Nanobody mutations against Endoribonuclease L-PSP

The target was Endoribonuclease L-PSP from Desulfovibrionaceae.

Target sequence: MEFINSPECSEVIGPYSHCVKAGNTYYICGQVPFHPVSGQVVGATIKEQAFQTLFNLKLVLDAAGLDITDIAKTTVFLTSMDDFNDFNEVYAEFMGDHRPARLCLGASEIAHGCLLEMDAVAYKE

Starting nanobody, numbered sequentially along the chain: QLQLVETGGGLVKPGGSLRLSCVVSGFNIRMYEMAWVRQAPGKELEWVSSIASLIGLTYYEDSVKGRFTISTDNAKNTLYLQMSSLKPEDTAVYYCARGIGPGTYNVEYFDHWGQGTQVTVSS

The predicted pose of the binder on its target:
């Protein structure tokens, strides 16, 4: 297995990597709306936090040599399902015509008071 | 190679208008927060306006609200700043910049910059 960390993302603090490549499958760690440099939560609204979270996902994809269209699955946690439609609007803009498998659930709490966290699994031959 | 190229600066009388353009190559502006930052003679860099195209949000420094409009043409990968009701205090070199993350107003968090275009507002 190959362990991949993005120099553009916030530092990994803990026993995990930004991305693990196992054969042709890439497992991307949970992304939260932390600023890549300051490490602080960015945005007061779900749309702003979703933008930062998806931006951070894109930074990890770039470090792994992947495109958005290589994403096979996303898993999304929202602290309130009332935010789903606004989140989904940002997610749809990010994905364009791409349609990965998706799980989206409510969670009681996410670290540092974040409104969302999401991970991804990608595949590239 | 990343490039940001500003055009549209010039000399204009107080109360006038200018439209700045920034043509970007090497990355897709839709995926980034893009900004205009200015530097008046003898002053520090001052953030002016930002746009996060993916979420359709724009942000303005207080002194330009209602006078300046930031926009993008994502098909042309081009950032714009429409400036109206210009004042002598708006005289500066205006830079197009790319943010390292959404929602940044701190110029320290811009990682790529254009060469700048001079705007002079004078009688």
């Amino acid at each position: 297995m190959e362990f991949i960390n993005s120099p553009e993302c916030s530092e990994v603090i803990g026993p995990y990597s930004h991305c693990v490549k196992a054969g042709n499958t890439y497992y991307i760690c949970g992304q939260v709306p932390f600023h890549p440099v300051s490490g602080q939560v960015v945005g007061a609204t779900i749309k702003e936090q979703a933008f930062q979270t998806l931006f951070n996902l894109k930074l990890v994809l770039d470090a792994a040599g992947l495109d958005i269209t290589d994403i096979a699955k996303t898993t999304v946690f929202l602290t309130s399902m009332d935010d789903f439609n606004d989140f989904n609007e940002v997610y749809a803009e990010f994905m364009g015509d791409h349609r990965p498998a998706r799980l989206c659930l409510g969670a009681s709490e996410i670290a540092h008071g974040c409104l969302l966290e999401m991970d991804a699994v990608a595949y590239k031959e | 190679q990343l490039q940001l190229v500003e055009t549209g600066g010039g000399l204009v009388k107080p109360g006038g208008s200018l439209r700045l353009s920034c043509v970007v190559s090497g990355f897709n502006i839709r995926m980034y927060e893009m900004a205009w930052v200015r530097q008046a003679p003898g002053k520090e860099l001052e953030w002016v306006s930002s746009i996060a195209s993916l979420i359709g949000l724009t942000y303005y420094e207080d002194s330009v609200k209602g006078r300046f409009t930031i926009s993008t043409d994502n098909a042309k990968n081009t950032l714009y700043l429409q400036m109206s009701s210009l004042k002598p205090e708006d005289t500066a070199v205006y830079y197009c910049a790319r943010g390292i993350g959404p929602g940044t107003y701190n110029v320290e968090y811009f990682d790529h910059w254009g060469q700048g275009t001079q705007v002079t507002v004078s009688s």

All structures and binding changes here were computed, and none was checked by experiment.

1. The first design made two mutations in the binder's CDR3, G101K and Y109D. G101 had only grazed target Q52, while Y109 had rested against target H35 and V37. The variant was predicted to bind far worse, so the starting design remained the running best. No reliable bound pose emerged. Lysine may have been too large for the glycine's spot, or aspartate a poor substitute for an aromatic ring, but the two effects could not be separated.

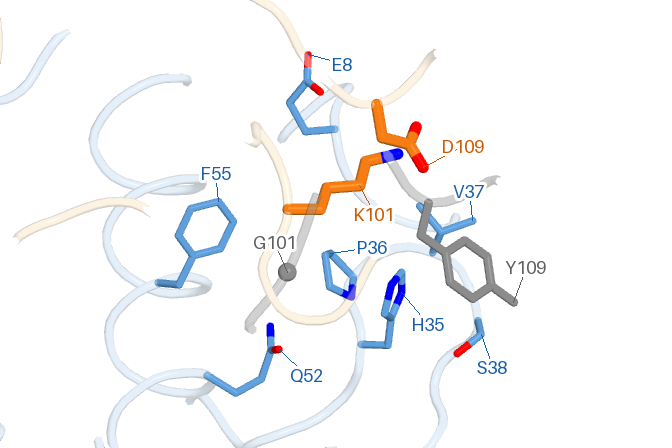
G101K and Y109D near target H35, V37 and Q52, with old side chains gray, new ones orange and target residues blue. Only one of the repeated predictions is pictured each time, with dashes for its possible hydrogen bonds; the text goes by what most predictions agree on, which may be fewer bonds.

2. Next came G101L and G103R, both in CDR3. G101 had brushed target Q52, and G103 had made no consistent contact with the target. Against the running best, the computed outcome was strongly negative for binding, and both mutations were dropped. The binder could not be placed with confidence. Glycine fits tight spaces and allows backbone angles that other residues resist, so replacing two with large side chains may have distorted the loop.

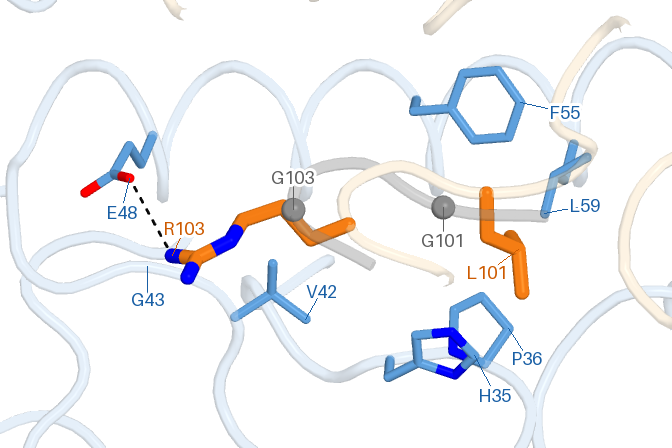
G101L and G103R with target H35, P36, V42, E48 and F55.

3. This design paired I55K in CDR2 with G103I. I55 had nestled against target K47, E48, F51 and V90, whereas G103 had no regular partner. The pair was flagged as probably much looser than the running best and was discarded. There was no dependable complex to inspect. Lysine would plausibly have put a charge into a largely nonpolar contact, beside the target's own positive K47, though a bulky residue at binder position 103 could also have hurt.

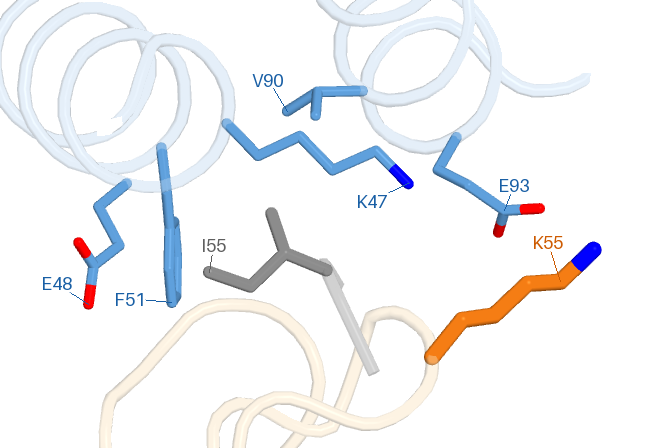
I55K laid onto the earlier design's pose, beside target K47, E48, F51 and V90.

4. I100L was a single mutation in CDR3, where the isoleucine had lightly touched target P36, V37 and F55. On evaluation, this binder was expected to bind about as strongly as the running best, so I100 stayed. The leucine settled against target P36 and F55 and made a backbone hydrogen bond to target Q52. Those closer contacts brought no clear predicted benefit, a reminder that a busier interface need not be a stronger one.

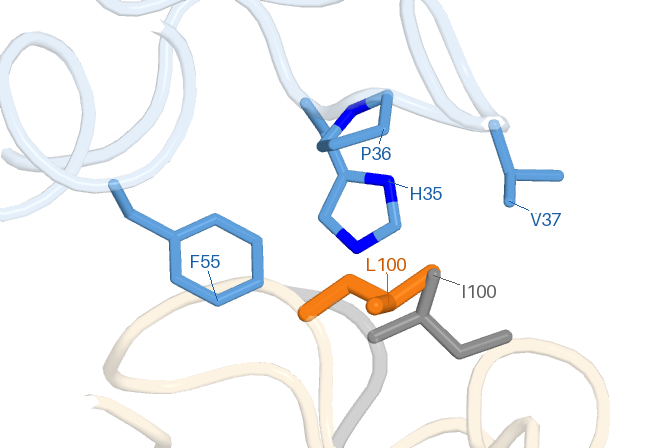
I100L with target H35, P36, V37 and F55.

5. P102Y replaced a CDR3 proline that had lain against target F51 and Q52. The takeaway was that predicted binding improved, and this design became the running best. The tyrosine lay along target V42, E48 and F51, hydrogen-bonded to E48, and made a backbone hydrogen bond to Q52. Elsewhere, binder L54 reached target V90 and binder I100 gained a backbone hydrogen bond to target H35, while binder L57 eased away from target E48. The ring probably covered surface that proline could not reach, and removing proline's constraint may have let the backbone settle better.

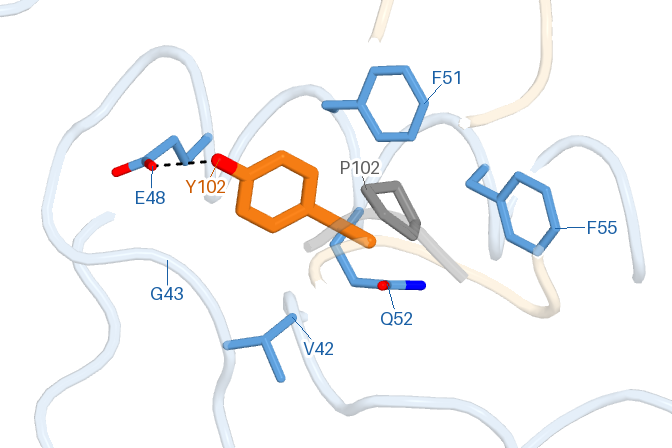
P102Y among target V42, E48, F51 and Q52.

6. L57Y in CDR2 was combined with G101P. L57 had skimmed target E48, and G101 had sat just within reach of target H35, P36, Q52 and F55. Judged against the running best, the pair conferred greatly diminished binding in the prediction and was not kept. Y57 leaned on target K47 and E48, and P101 on target F51 and F55. Binder I100 shifted its packing from target V37 to H35 and F55, and the backbone hydrogen bonds from binder I100 to target H35 and from binder Y102 to target Q52 disappeared. Proline may have bent CDR3 out of register, although L57Y could share the blame.

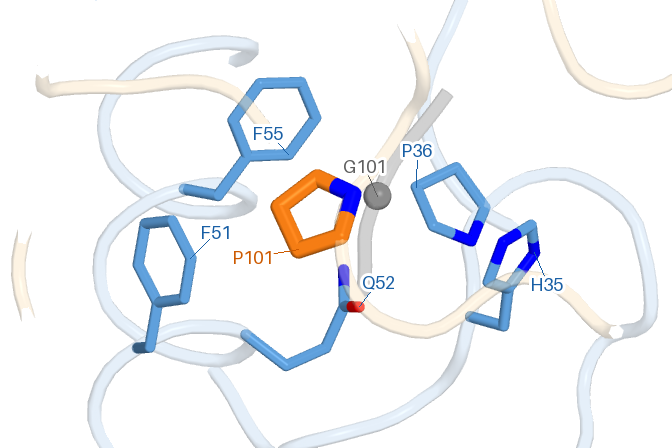
G101P with target H35, P36, F51, Q52 and F55.

7. Y102S and Y109K replaced two CDR3 tyrosines. Y102 had covered target V42, E48 and F51, with hydrogen bonds to E48 and Q52, and Y109 had met target H35 and V37. The variant was predicted to bind worse, so both tyrosines stayed. Serine kept target F51 and the backbone bond to Q52 but gave up V42 and E48, while lysine held only H35. Binder L54 lost target V90, and binder L57 returned to target E48. Lost aromatic packing was a likely cause, at either position or both.

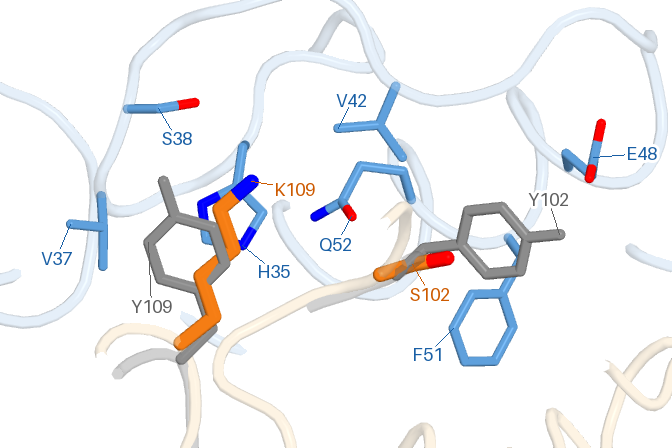
Y102S and Y109K with target H35, V37, V42, E48 and F51.

8. This design carried I100V and Y109F. I100 had contacted target P36 and V37 and made its backbone hydrogen bond to H35, while Y109 had rested on target H35 and V37. The computed outcome was flat for binding, leaving the running best unchanged. Valine retained only the V37 contact, whereas phenylalanine kept both of the tyrosine's partners. That suggested the hydroxyl at binder position 109 contributed little.

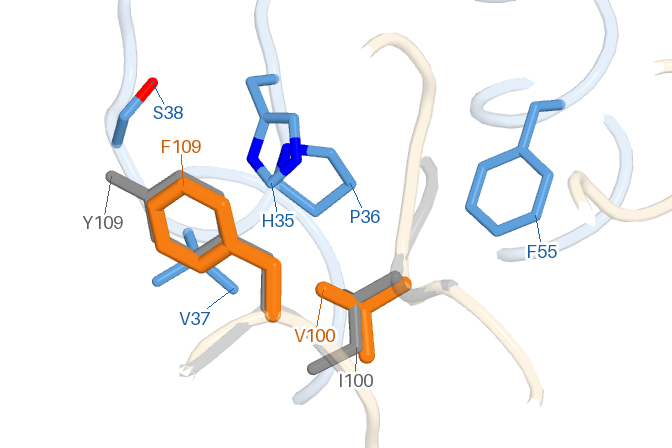
I100V and Y109F beside target H35, P36 and V37.

9. A52K and I55K put two lysines into CDR2. A52 had sat against target F51, and I55 against target K47, E48, F51 and V90. The design was flagged as probably far looser than the running best and was set aside. No trustworthy pose was obtained. Both old residues had helped cover the target's F51 ring, and burying charged groups there would be expected to cost energy. I55K was again paired with another mutation, so its own share stayed uncertain.

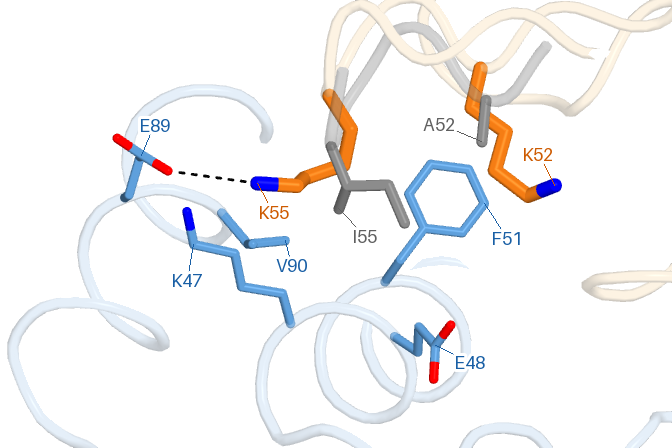
A52K and I55K near target K47, E48, F51 and V90.

10. I55F came together with Y102R. I55 had occupied the patch formed by target K47, E48, F51 and V90, and Y102 had spanned target V42, E48 and F51 while hydrogen-bonding to E48 and Q52. This binder was predicted to bind much more weakly than the running best, and neither mutation went forward. Its position on the target was unresolved, so contacts could not explain the result. Phenylalanine may have been too big for the isoleucine's space, or arginine ill suited to the nonpolar surface under the tyrosine.

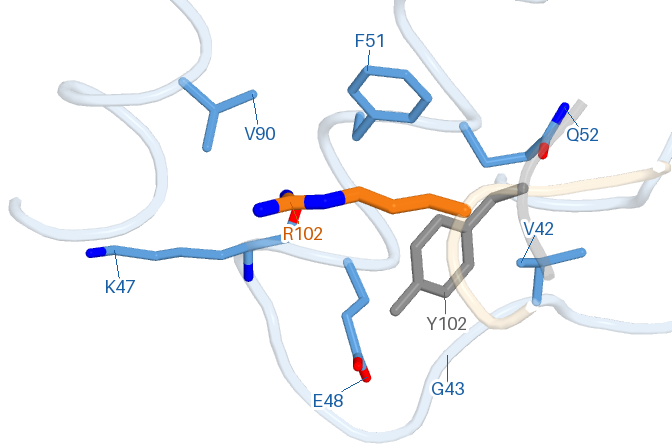
Y102R with target V42, E48, F51 and Q52.

11. L54F in CDR2 was paired with Y102S. L54 had touched target F51, V90, E93 and F94, and Y102 had engaged target V42, E48, F51 and Q52. The takeaway here was that modelled binding deteriorated, and the running best stood. F54 kept all the leucine's partners, but serine again lost target V42 and E48. Binder A52 came off target F51, while binder L57 regained target E48. A second decline involving Y102S pointed toward the missing ring, without clearing L54F.

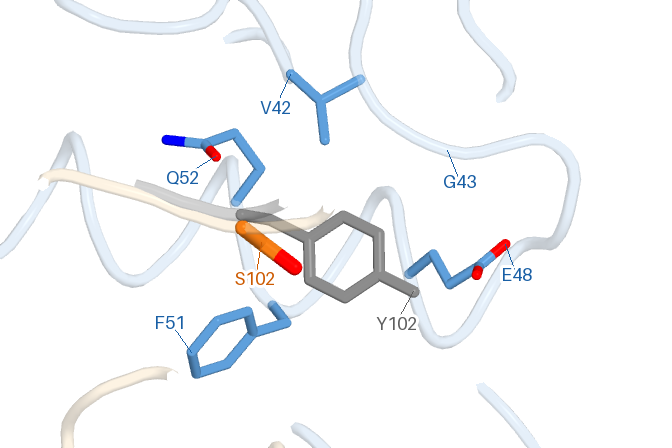
Y102S beside target V42, G43, E48, F51 and Q52.

12. The next design combined R30N in CDR1 with Y109N. R30 had hydrogen-bonded to the backbone of target E93, and Y109 had lain over target H35 and V37. Relative to the running best, the pair conferred essentially no change in predicted binding and was not adopted. N30 only brushed target F51 and E93, and N109 only brushed target H35 and V37. The old interactions therefore appeared dispensable in this design, unless the two mutations had offsetting effects.

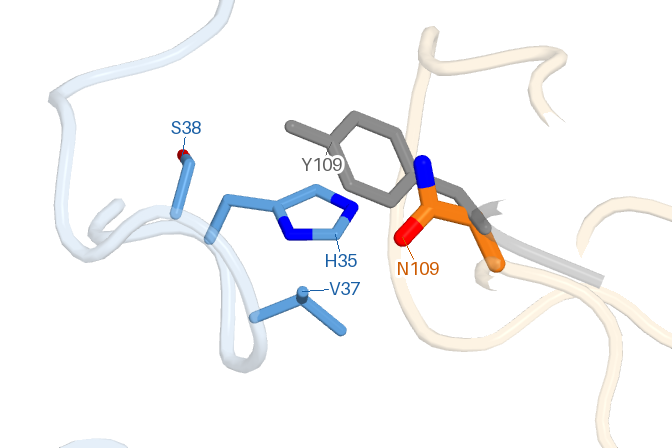
Y109N with target H35, V37 and S38.

13. M31F in CDR1 was tried with L57E in CDR2. M31 had pressed against target I68 and F94, while L57 had scarcely met target E48. The variant was predicted to bind better, and both mutations joined P102Y in the running best. F31 kept target I68 and F94 and also reached K58. E57 ended up near the like charge of target E48, which would normally be unfavorable. A rigid aromatic ring fitting a hydrophobic patch was the more plausible explanation, but neither mutation was tested alone.

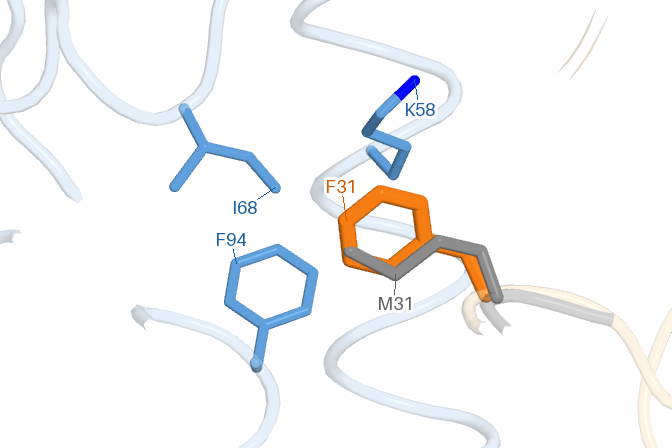
M31F among target K58, I68 and F94.

14. Y109F was then made by itself, at the tyrosine that had contacted target H35 and V37. Compared with the running best, the computed outcome was neutral for binding, and Y109 was retained. Phenylalanine rested on the same target residues. Since only the hydroxyl had been removed, this was cleaner evidence that the ring accounted for the contact.

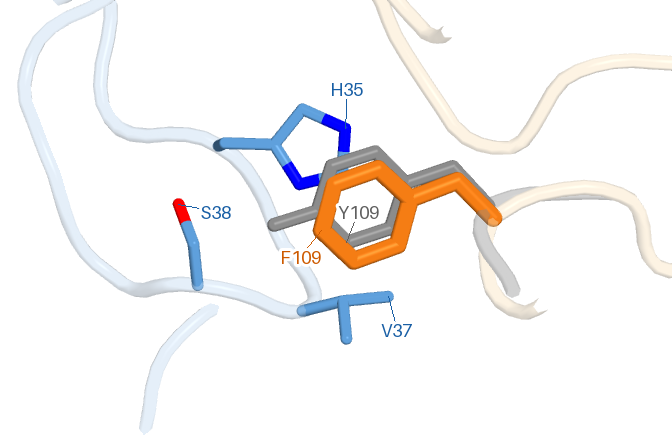
Y109F beside target H35, V37 and S38.

15. This design introduced E33V in CDR1 and G103A in CDR3. E33 had just grazed target F51, and G103 had lacked any lasting contact. The pair was flagged as probably tighter than the running best, and both were carried forward. V33 packed against target F51, A103 lightly touched target H35, and binder I100 added packing against H35 too. Replacing a carboxylate with a nonpolar group plausibly suited the F51 ring, and alanine may have steadied the loop without the bulk of arginine or isoleucine. The gain could not be assigned to either alone.

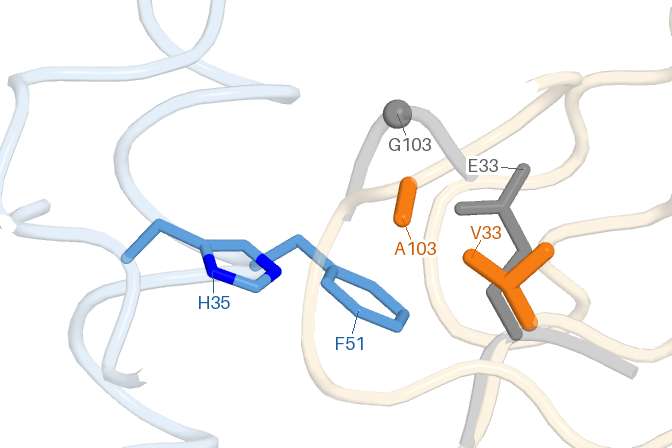
E33V and G103A with target H35 and F51.

16. I100V and Y109F were applied to this updated background. I100 had lain against target H35, P36 and V37, with a backbone hydrogen bond to H35, and Y109 against target H35 and V37. The binder was expected to bind about as strongly as the running best, which stayed in place. Valine lost P36 but kept the rest, and phenylalanine matched the tyrosine's contacts. Packing on target P36 apparently mattered little.

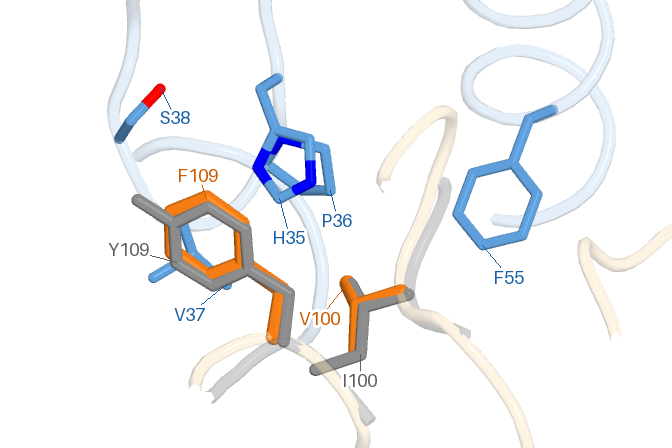
I100V and Y109F near target H35, P36, V37 and F55.

17. I100V was next paired with Y102F. I100 had held target H35, P36 and V37. Y102 had stretched across target V42, G43, E48, F51 and Q52, with a hydrogen bond to E48 and a backbone one to Q52. The takeaway was that predicted binding held steady, so neither mutation was taken up. Valine again lost P36. F102 kept its packing on target G43, E48 and F51 and the backbone bond to Q52, but lost the E48 hydrogen bond and the packing on V42 and Q52. Set beside the serine designs, this suggested that the ring mattered more than its hydroxyl.

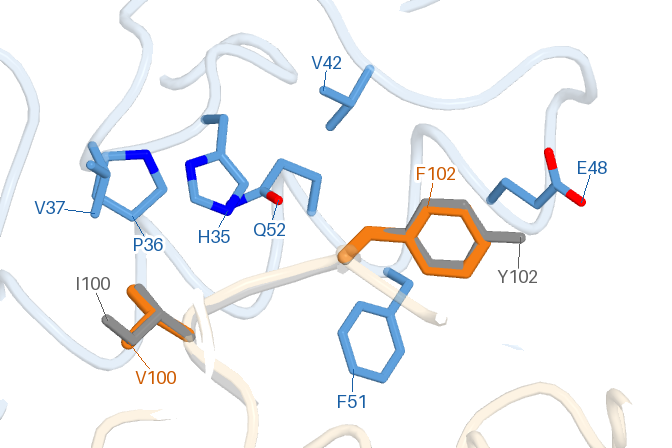
Y102F and I100V with target H35, V37, E48, F51 and Q52.

18. R30S was combined with Y109Q. R30 had bonded to the backbone of target E93, and Y109 had covered target H35 and V37. Judged against the running best, the pair conferred diminished predicted binding and was dropped. Serine had no stable contact with the target, and glutamine kept only H35. Those losses may have mattered here, yet the asparagine pair in design 12 had given up similar interactions at no evident cost. Both the substitutions and the background differed, and the contacts alone did not explain the contrast.

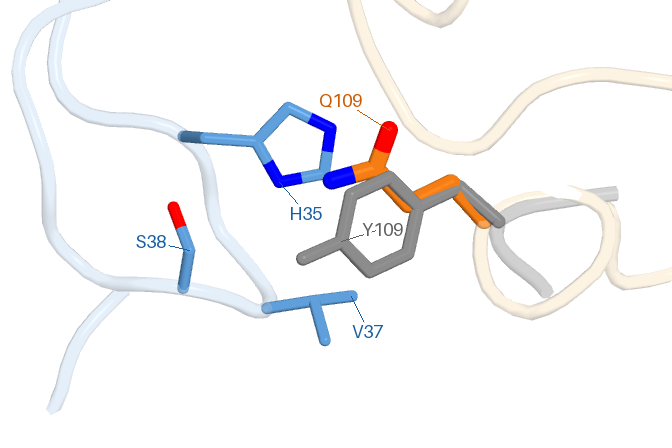
Y109Q with target H35, V37 and S38.

The best overall was design 15, which carried M31F, E33V, L57E, P102Y and G103A. It was predicted to bind far better than the starting nanobody, with a confidently modelled interface.

Final sequence: QLQLVETGGGLVKPGGSLRLSCVVSGFNIRFYVMAWVRQAPGKELEWVSSIASLIGETYYEDSVKGRFTISTDNAKNTLYLQMSSLKPEDTAVYYCARGIGYATYNVEYFDHWGQGTQVTVSS

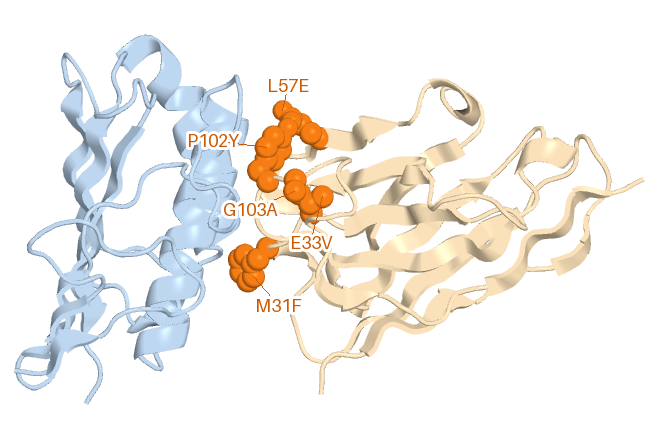
The whole final complex, with the target pale blue, the binder pale orange and side chains that differ from the start as orange spheres.

Taken together, the predictions favored nonpolar cover for the target's helical face around F51. The binder supplied it with compact or aliphatic side chains at V33, A52, L54 and I55, plus an aromatic ring at 102, where tyrosine and phenylalanine both served. Binder F31 extended the cover to target K58, I68 and F94, and binder Y32 to target F55.

At the target loop from H35 to V37, the predictions accepted isoleucine, leucine or valine at binder position 100 and either tyrosine or phenylalanine at 109. They favored a CDR3 that kept its backbone hydrogen bonds to target H35 and Q52, with glycine at 101 and a small residue at 103. Keeping binder R30 and a ring at 109 was the safer choice on mixed evidence, while binder E57 was never shown to help by itself.

The changes to avoid, all inferred from paired mutations, were lysine at binder position 52 or 55, phenylalanine at 55, serine or arginine at 102, bulk or proline at 101, and large side chains at 103.